Designing a minibinder against a SAM-dependent methyltransferase, one variant at a time

The target is a SAM-dependent methyltransferase from Coprothermobacter proteolyticus, and the sequence used here may be only one domain of it. Enzymes of this family transfer a methyl group from S-adenosylmethionine to another molecule.

Target sequence: MNFSKENLFDRWAKKYDRDVFESDHNNEYPFAGYSKVLSFIWDRVNPKNDAKILDLGVGTGVLSSMLYEAGSSITALDCSPNMLTAAKEKMPDATFIQWDFSNGLPERLLEQAGNYDYVISTYALHHLNEEKQIEILLSLATLLKPQGTVFIGDISFEKRVNLETCRKHYQSLWDDEEFYIVAEEIINVLSHVYECTYDQISYCAGVLTLKPLLLPLKPS

The site is built mostly from helices and loops. One part is acidic, with E107 and E111 on one helix and E131 and E135 on another. Beside it lies a greasier stretch that includes L138, A141, T142, V189 and V193. The third part is the chain segment from P212 to K218, where L213, L214, L215 and L217 offer hydrophobic side chains and an exposed backbone.

The binder is a 90-residue helical minibinder.

Starting design: MKISDEEFKKYKKELEEALEEAKKKNTDLMLSLTIIAAQIIILFRYAKESVEDELKILLKKVLSRYEEEKKNAKNPDLFNSVYKAAKKLL

Modelled complex:
Amino acid sequence: MNFSKENLFDRWAKKYDRDVFESDHNNEYPFAGYSKVLSFIWDRVNPKNDAKILDLGVGTGVLSSMLYEAGSSITALDCSPNMLTAAKEKMPDATFIQWDFSNGLPERLLEQAGNYDYVISTYALHHLNEEKQIEILLSLATLLKPQGTVFIGDISFEKRVNLETCRKHYQSLWDDEEFYIVAEEIINVLSHVYECTYDQISYCAGVLTLKPLLLPLKPS
Amino acid sequence: MKISDEEFKKYKKELEEALEEAKKKNTDLMLSLTIIAAQIIILFRYAKESVEDELKILLKKVLSRYEEEKKNAKNPDLFNSVYKAAKKLL
């Protein structure tokens, strides 16, 4: 089922945590742009034909439940049993894995090379330091189909200066235990394995899009 | 769709050169080896069956150097997911 953008926004608004909604509504860190980030990913995922989707940090399933209702096959990871319980009520036929991916990807998942059309992660990777973010993102290349795509929607910035400007402005609210992606920096590493694009959605949120490099490239 | 033997030879040579350059003591050898392993995993998807043994030999060299480097690492389990995925191809 495809929803119009107006209907999609109304559905997102009903599902938001109050703090997320207020932050997004007021255009304030940390969730300014939250609904637009979800809409950006929604617009770019084709759920038809039982598309296989891995959701890293599914939470209560805000985005994944919409994709599930539209016909996608969902495999969902989260470390919180309460979150998984809530997501399972929305997606009874999905596969759920309780896992803390600060420890990398679970063995069960790594056995499924080339299985996924899409990997999505929304507002989950900022809990990992940069080295662990890179480890997860490199390992995802092993799980994707050749034409697969990773979408990472999170608090993130195109350049380091953008992060520092935001940090200065929101100094009293800034969470030093969170690690925000700086796109141009992480792309320097990931471009060895992926075609990478980054779209800044709000001043503190964006979407990193990763497609496995297609090795049949012309010699330069 | 599978790559030609000519394309495979080119990519294999590039990966061998990347391995040798990484061993010249760049500042993050474990990361470099992990990137090379991931690139080999991707190359397996496009390689003909006739050259898979060549890729396994190259992958074994990369993982052997990774194991050696891991012994002295501050965080020896970092990048372990790519290592485990690579092992399944062997």

Three of its helices meet the target. Helix 1 brings Y11 to L215. Helix 2 runs along the greasy stretch with L31, I35, I41 and I42, and also carries Q39, R45 and Y46. Helix 4 faces the acidic part with F79, N80, S81, K84 and K88. Each variant below is compared with the baseline, meaning the best design so far, and a mutation is carried forward only when its variant becomes the new baseline. Every structure, contact and effect on binding described here is computed, not measured in an experiment.

The first variant is S81R, on binder helix 4. The predicted effect is strongly negative, so S81 is kept. In the baseline, S81 hydrogen-bonds through its side chain to the backbone of target L105, touches L110, and bonds to E135, partly through its own backbone. R81 still reaches the backbone of L105, adds that of N103, and lies against W99, L110 and E135. Meanwhile, binder K84 and K88 lose their contacts with L110, and K88 loses its salt bridge with E107. Arginine is much larger than serine, and the likely problem is that its bulk disturbs these neighbours.

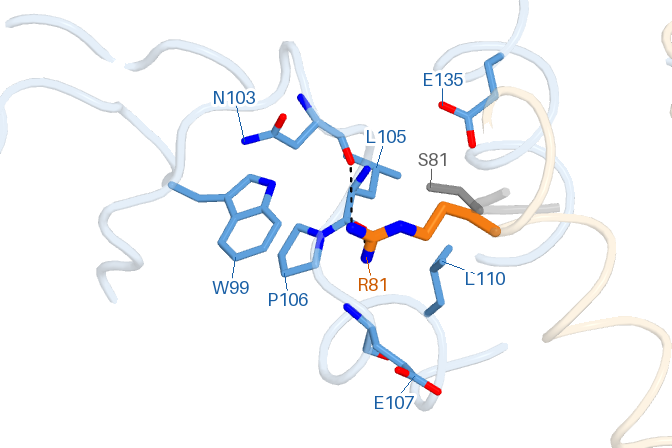
S81R, with the old side chain in gray, the new one in orange and target residues including L105, E107, L110 and E135 in blue. Only one of the repeated predictions is pictured each time, with dashes for its possible hydrogen bonds; the text counts only contacts that most of the models share.

Next comes R45Y, on binder helix 2. The predicted effect is positive, and Y45 joins the baseline. R45 hydrogen-bonds to the backbone of target A141, T142 and L144. Y45 gives up those bonds and rests against P146 instead. Elsewhere, binder K10 gains contact with L217, Y11 with L214, and A38 with V193. An aromatic ring suits a proline surface, which probably helps here, although the gains elsewhere may matter too.

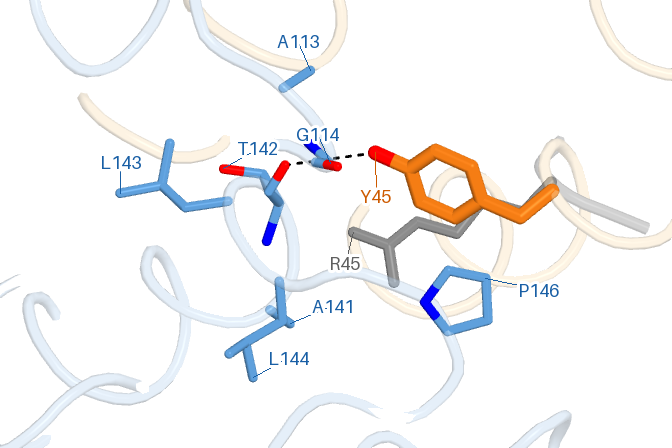
R45Y, drawn with target residues including A141, T142, L144 and P146.

The third variant combines I42N and Y45F, both on binder helix 2. The predicted effect is negative, and neither mutation is kept. I42 sits against target A141, V193 and P212, whereas N42 hydrogen-bonds to the backbone of V193 and L213. F45 keeps the contact with P146 and adds G114. A polar asparagine in place of a greasy isoleucine may account for some of the loss, but the two mutations are tested together and their shares cannot be separated.

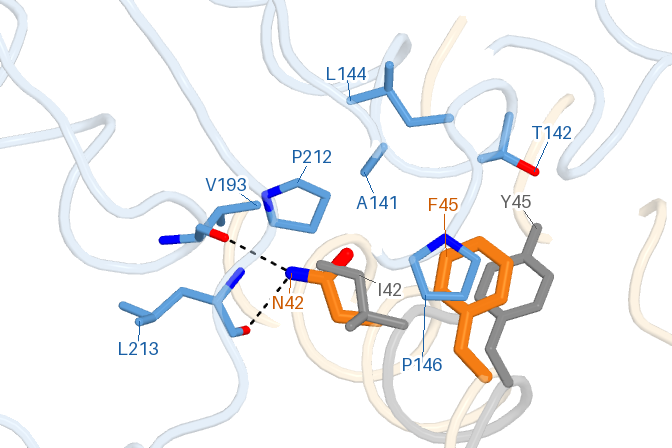
I42N and Y45F, drawn with target residues including A141, P146, V193 and L213.

Q39R, also on helix 2, puts a positive charge where the baseline has a neutral polar side chain. The predicted effect is negative, and Q39 remains. The glutamine side chain hydrogen-bonds to the backbone of target H192 and touches L215. R39 touches H192 but no longer makes that bond, and binder K10 loses L217. Binder Y46 gains a hydrogen bond to the backbone of P146, evidently not enough to compensate. The lost bond to H192 is the likeliest reason.

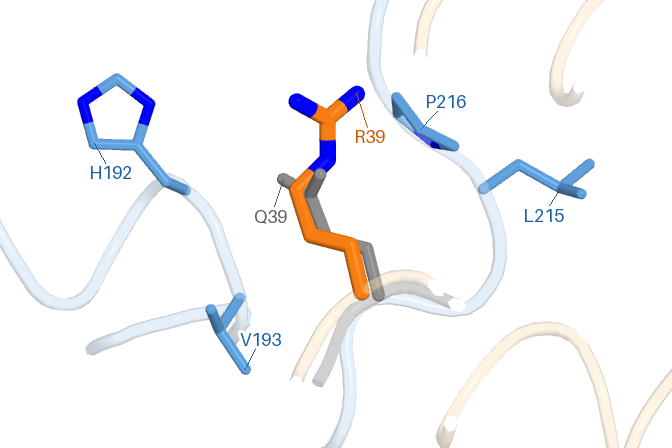
Q39R, drawn with target residues H192, V193, L215 and P216.

I3Y changes a loop residue near the start of the binder. Its predicted effect is negative, so I3 is retained. I3 makes only marginal contact with target L214, and Y3 does little more, grazing L214 and L215. Binder Y11 loses its contact with L214, while Y46 gains a hydrogen bond to the backbone of P146. Perhaps the larger ring unsettles its surroundings, but the contacts give only a partial explanation.

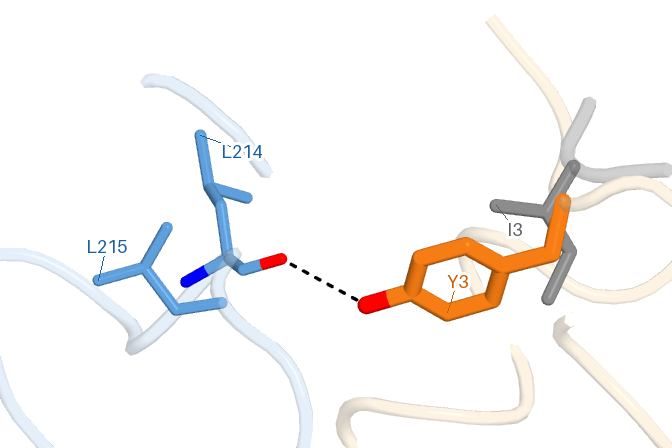
I3Y, drawn with target residues L214 and L215.

In A38R, a small residue in the middle of helix 2 becomes a long, charged one. The predicted effect is strongly negative, and A38 stays in the baseline. The alanine sits against target V193. The model does not place R38 with any confidence, so no new contact can be described. A plausible reading is that a long charged side chain is poorly suited to a spot beside a valine.

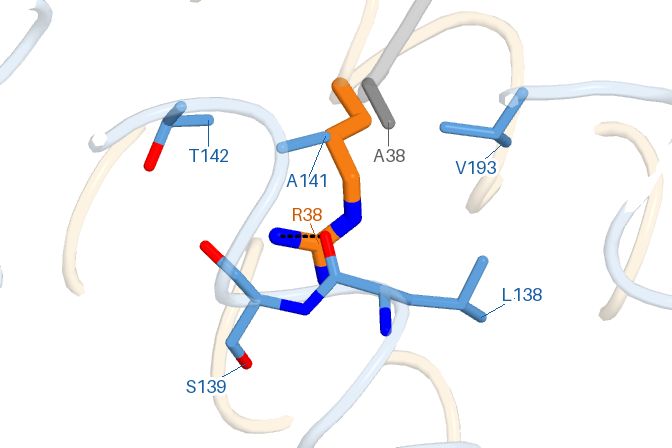
A38R, drawn with target residues including L138, A141 and V193.

F79M, on helix 4, trades an aromatic side chain for a flexible hydrophobic one. The predicted effect is close to neutral, and the baseline keeps F79. The phenylalanine touches target I134 and E135, while M79 holds on to E135 only. Binder T34 gains a contact with L138. Methionine is hydrophobic too, which may be why so little changes.

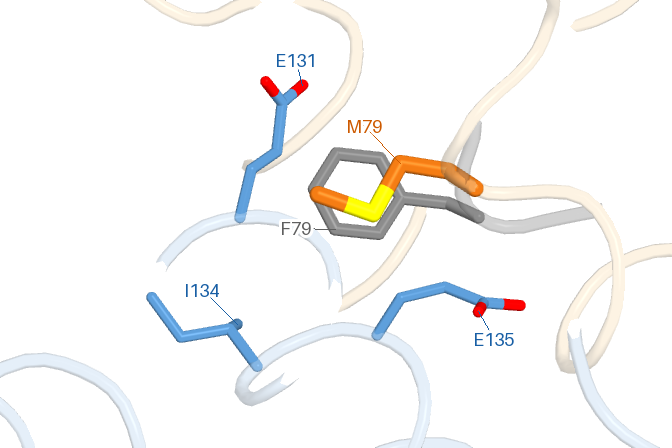
F79M, drawn with target residues E131, I134 and E135.

The loop position returns with I3F. This time the predicted effect is strongly negative, and I3 is again kept. F3 makes firmer contact with target L215 than I3 makes with L214, and binder L78 gains K132. Against that, K10 loses L217 and Y11 loses L214. As with I3Y, a bulky ring here coincides with a weaker contact from Y11, though nothing in the contacts explains why phenylalanine fares so much worse than tyrosine.

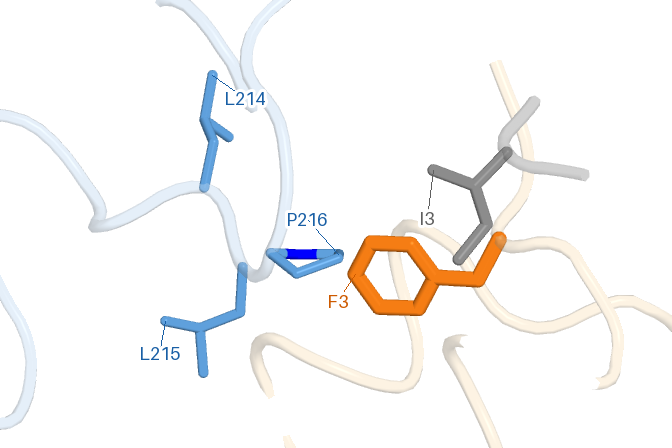
I3F, drawn with target residues L214, L215 and P216.

The next variant pairs F79S with S81Q, two changes close together on helix 4. The predicted effect is strongly negative, and both original residues remain. S79 only grazes target E135, without the contact F79 makes with I134. Q81 still hydrogen-bonds to the backbone of L105 and touches G104 and E135, but it loses L110 and its side-chain bond to E135. F79M also gives up I134 at almost no cost, so that contact alone is a poor explanation. Serine is both smaller and more polar than methionine, which may matter, but the pair does not show which mutation does the damage.

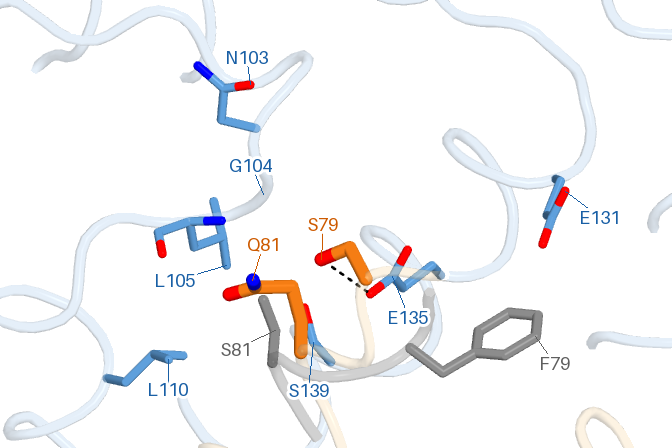
F79S and S81Q, drawn with target residues including G104, L105, L110 and E135.

N80D and K88R also sit together on helix 4. The predicted effect is positive, and D80 and R88 both enter the baseline. N80 makes a hydrogen bond through its backbone to target E135, which D80 replaces with a slight touch. K88 forms a salt bridge with E107 and lies against L110 and E111. R88 keeps the salt bridge and E111 but drops L110. Arginine preserves the positive charge that suits this acidic patch, yet the contacts do not show where the improvement comes from, and the two mutations cannot be credited separately.

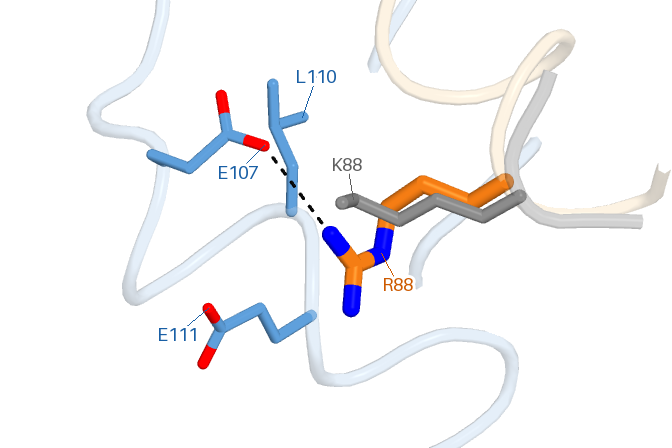
K88R from the N80D and K88R variant, drawn with target residues E107, L110 and E111.

Q39Y and R88M change helix 2 and helix 4 at once. The predicted effect is strongly negative, and neither is carried forward. Q39 bonds to the backbone of target H192, whereas Y39 bonds to the backbone of L215 and touches L215 and L217. M88 touches L110 and E111 but loses the salt bridge with E107, because methionine carries no charge. Binder L15 gains L217 and Y46 gains P146, while K10 and Y11 lose L217 and I42 loses L213. Losing the salt bridge probably hurts, but how much of the drop belongs to each mutation stays open.

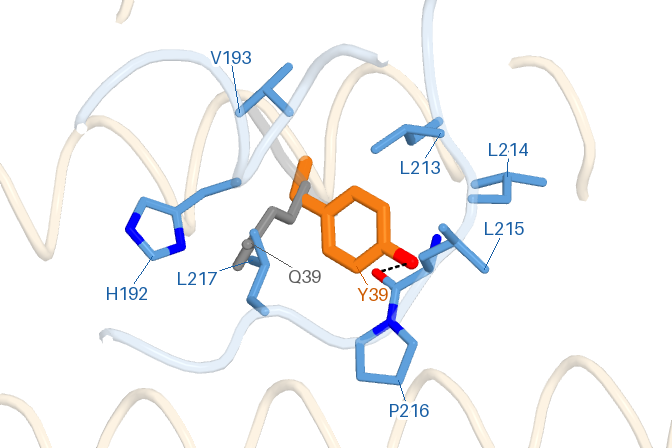
Q39Y from the Q39Y and R88M variant, drawn with target residues including H192, L215 and L217.

Y11I and Y46L replace two tyrosines, one on helix 1 and one on helix 2, with aliphatic residues. The predicted effect is strongly negative, and both tyrosines are kept. Y11 touches target L214, L215 and L217 and hydrogen-bonds to the backbone of L215. I11 reaches only L215 and P216, without the bond. L46 keeps the contact with L214 that Y46 makes. Binder K10 also loses L217, and I42 loses L213. An isoleucine side chain cannot hydrogen-bond, a likely handicap at position 11, although the paired test leaves the role of Y46L unsettled.

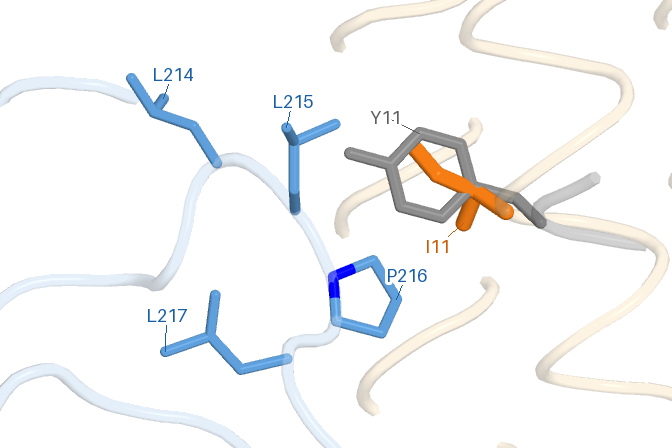
Y11I from the Y11I and Y46L variant, drawn with target residues L214, L215, P216 and L217.

Q39R is tested again, now with D80 and R88 in the baseline. The predicted effect is negative once more, and Q39 remains. R39 only brushes target H192, V193 and P216, and the bond to the backbone of H192 is again missing. Binder Y46 gains P146, but K10 and Y11 lose L217 and I42 loses L213. The same loss in two backgrounds strengthens the inference that the bond from glutamine matters.

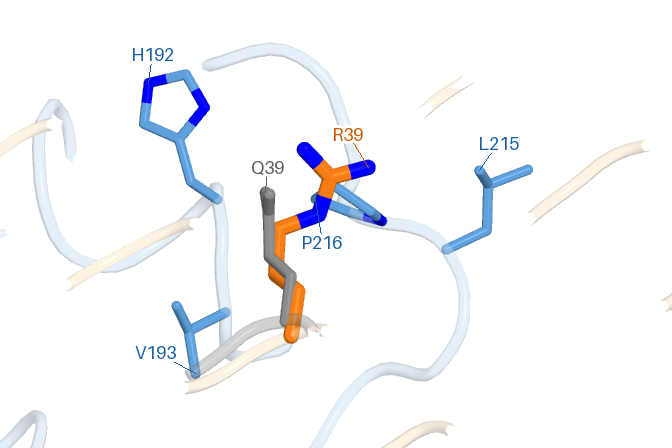
Q39R in the later baseline, drawn with target residues H192, V193, L215 and P216.

Y11W keeps an aromatic side chain on helix 1 but makes it larger. The predicted effect is negative, and Y11 is retained. W11 still touches target L214 and L215, but it loses L217 and the hydrogen bond to the backbone of L215. Binder Y46 gains P146, while I42 loses L213 and L43 loses L214. Aromatic character alone seems insufficient here, and the missing bond is a reasonable suspect.

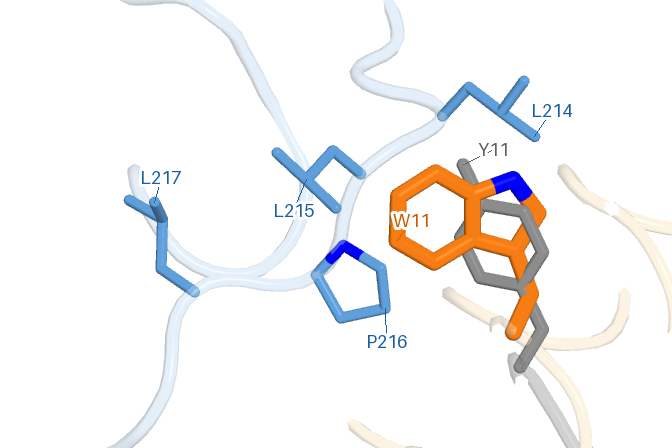
Y11W, drawn with target residues L214, L215, P216 and L217.

L31G and I35M both fall on helix 2, facing the greasy stretch. The predicted effect is strongly negative, and L31 and I35 are kept. L31 touches target V189, and I35 touches L138 and H192. The model places neither replacement with confidence. Glycine has no side chain with which to cover V189, a probable weakness, but the contribution of I35M cannot be told apart from it.

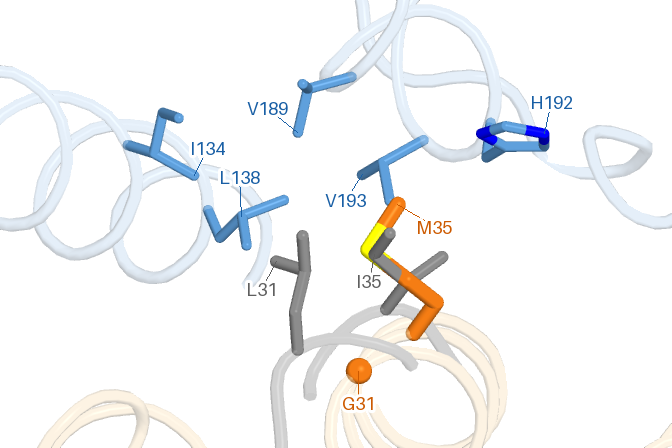
L31G and I35M, drawn with target residues including L138, V189, H192 and V193.

A38V returns to the middle of helix 2 with a modestly larger hydrophobic residue. The predicted effect is positive, and V38 enters the baseline. A38 touches target V193, while V38 touches both V193 and L138. Binder I42 loses A141 and L213 in exchange. The extra hydrophobic surface of valine probably favours this spot, where the long, charged R38 does badly.

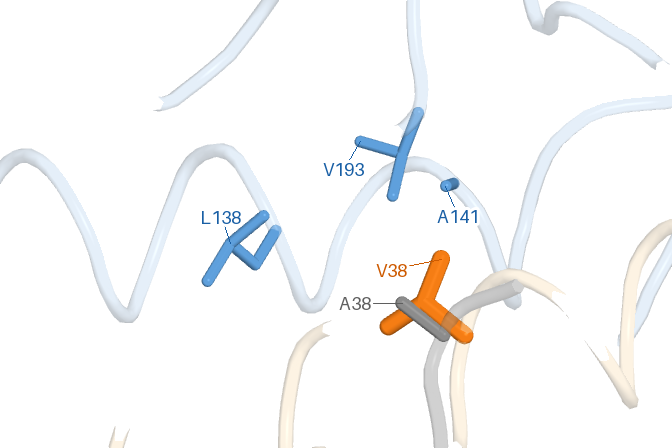
A38V, drawn with target residues L138, A141 and V193.

This last variant is the best design overall. It differs from the start by A38V, R45Y, N80D and K88R, and its predicted binding is far better than that of the starting design. The model is confident in its interface.

Final design: MKISDEEFKKYKKELEEALEEAKKKNTDLMLSLTIIAVQIIILFYYAKESVEDELKILLKKVLSRYEEEKKNAKNPDLFDSVYKAAKRLL

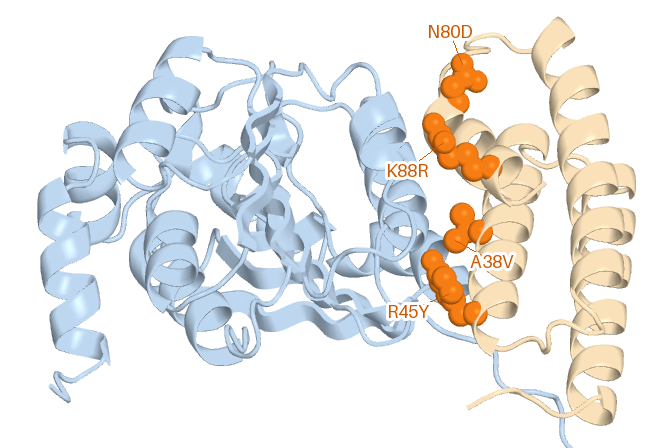
The whole final complex, with the target in pale blue, the binder in pale orange and the side chains that differ from the start as orange spheres.

Taken together, the predictions favor a binder that treats the three parts of this site differently. Against the acidic part, position 88 wants a positive charge to pair with target E107. Both lysine and arginine manage this, and the uncharged methionine appears only in a variant that fares badly alongside Q39Y. Position 81 favors a small serine that bonds to L105 and E135. Arginine is clearly worse there, while glutamine is tested only together with F79S. Position 79 accepts phenylalanine or methionine about equally, and serine looks risky, with the same caveat about pairing.

Along the greasy stretch, position 38 favors a compact hydrophobic side chain, with valine ahead of alanine and arginine far behind. L31, I35 and I42 are best left hydrophobic, though the evidence comes only from paired mutations. Q39 is the polar exception, since its bond to the backbone of H192 goes missing in every replacement tried. Position 45 favors tyrosine over arginine near P146, and whether phenylalanine would serve as well is unresolved.

At the segment from L213 to L217, Y11 combines hydrophobic contact with a hydrogen bond to the backbone of L215, and neither tryptophan nor isoleucine, the latter tested with Y46L, reproduces both. Finally, bulky aromatics at position 3 are best avoided, even when they appear to add contact of their own.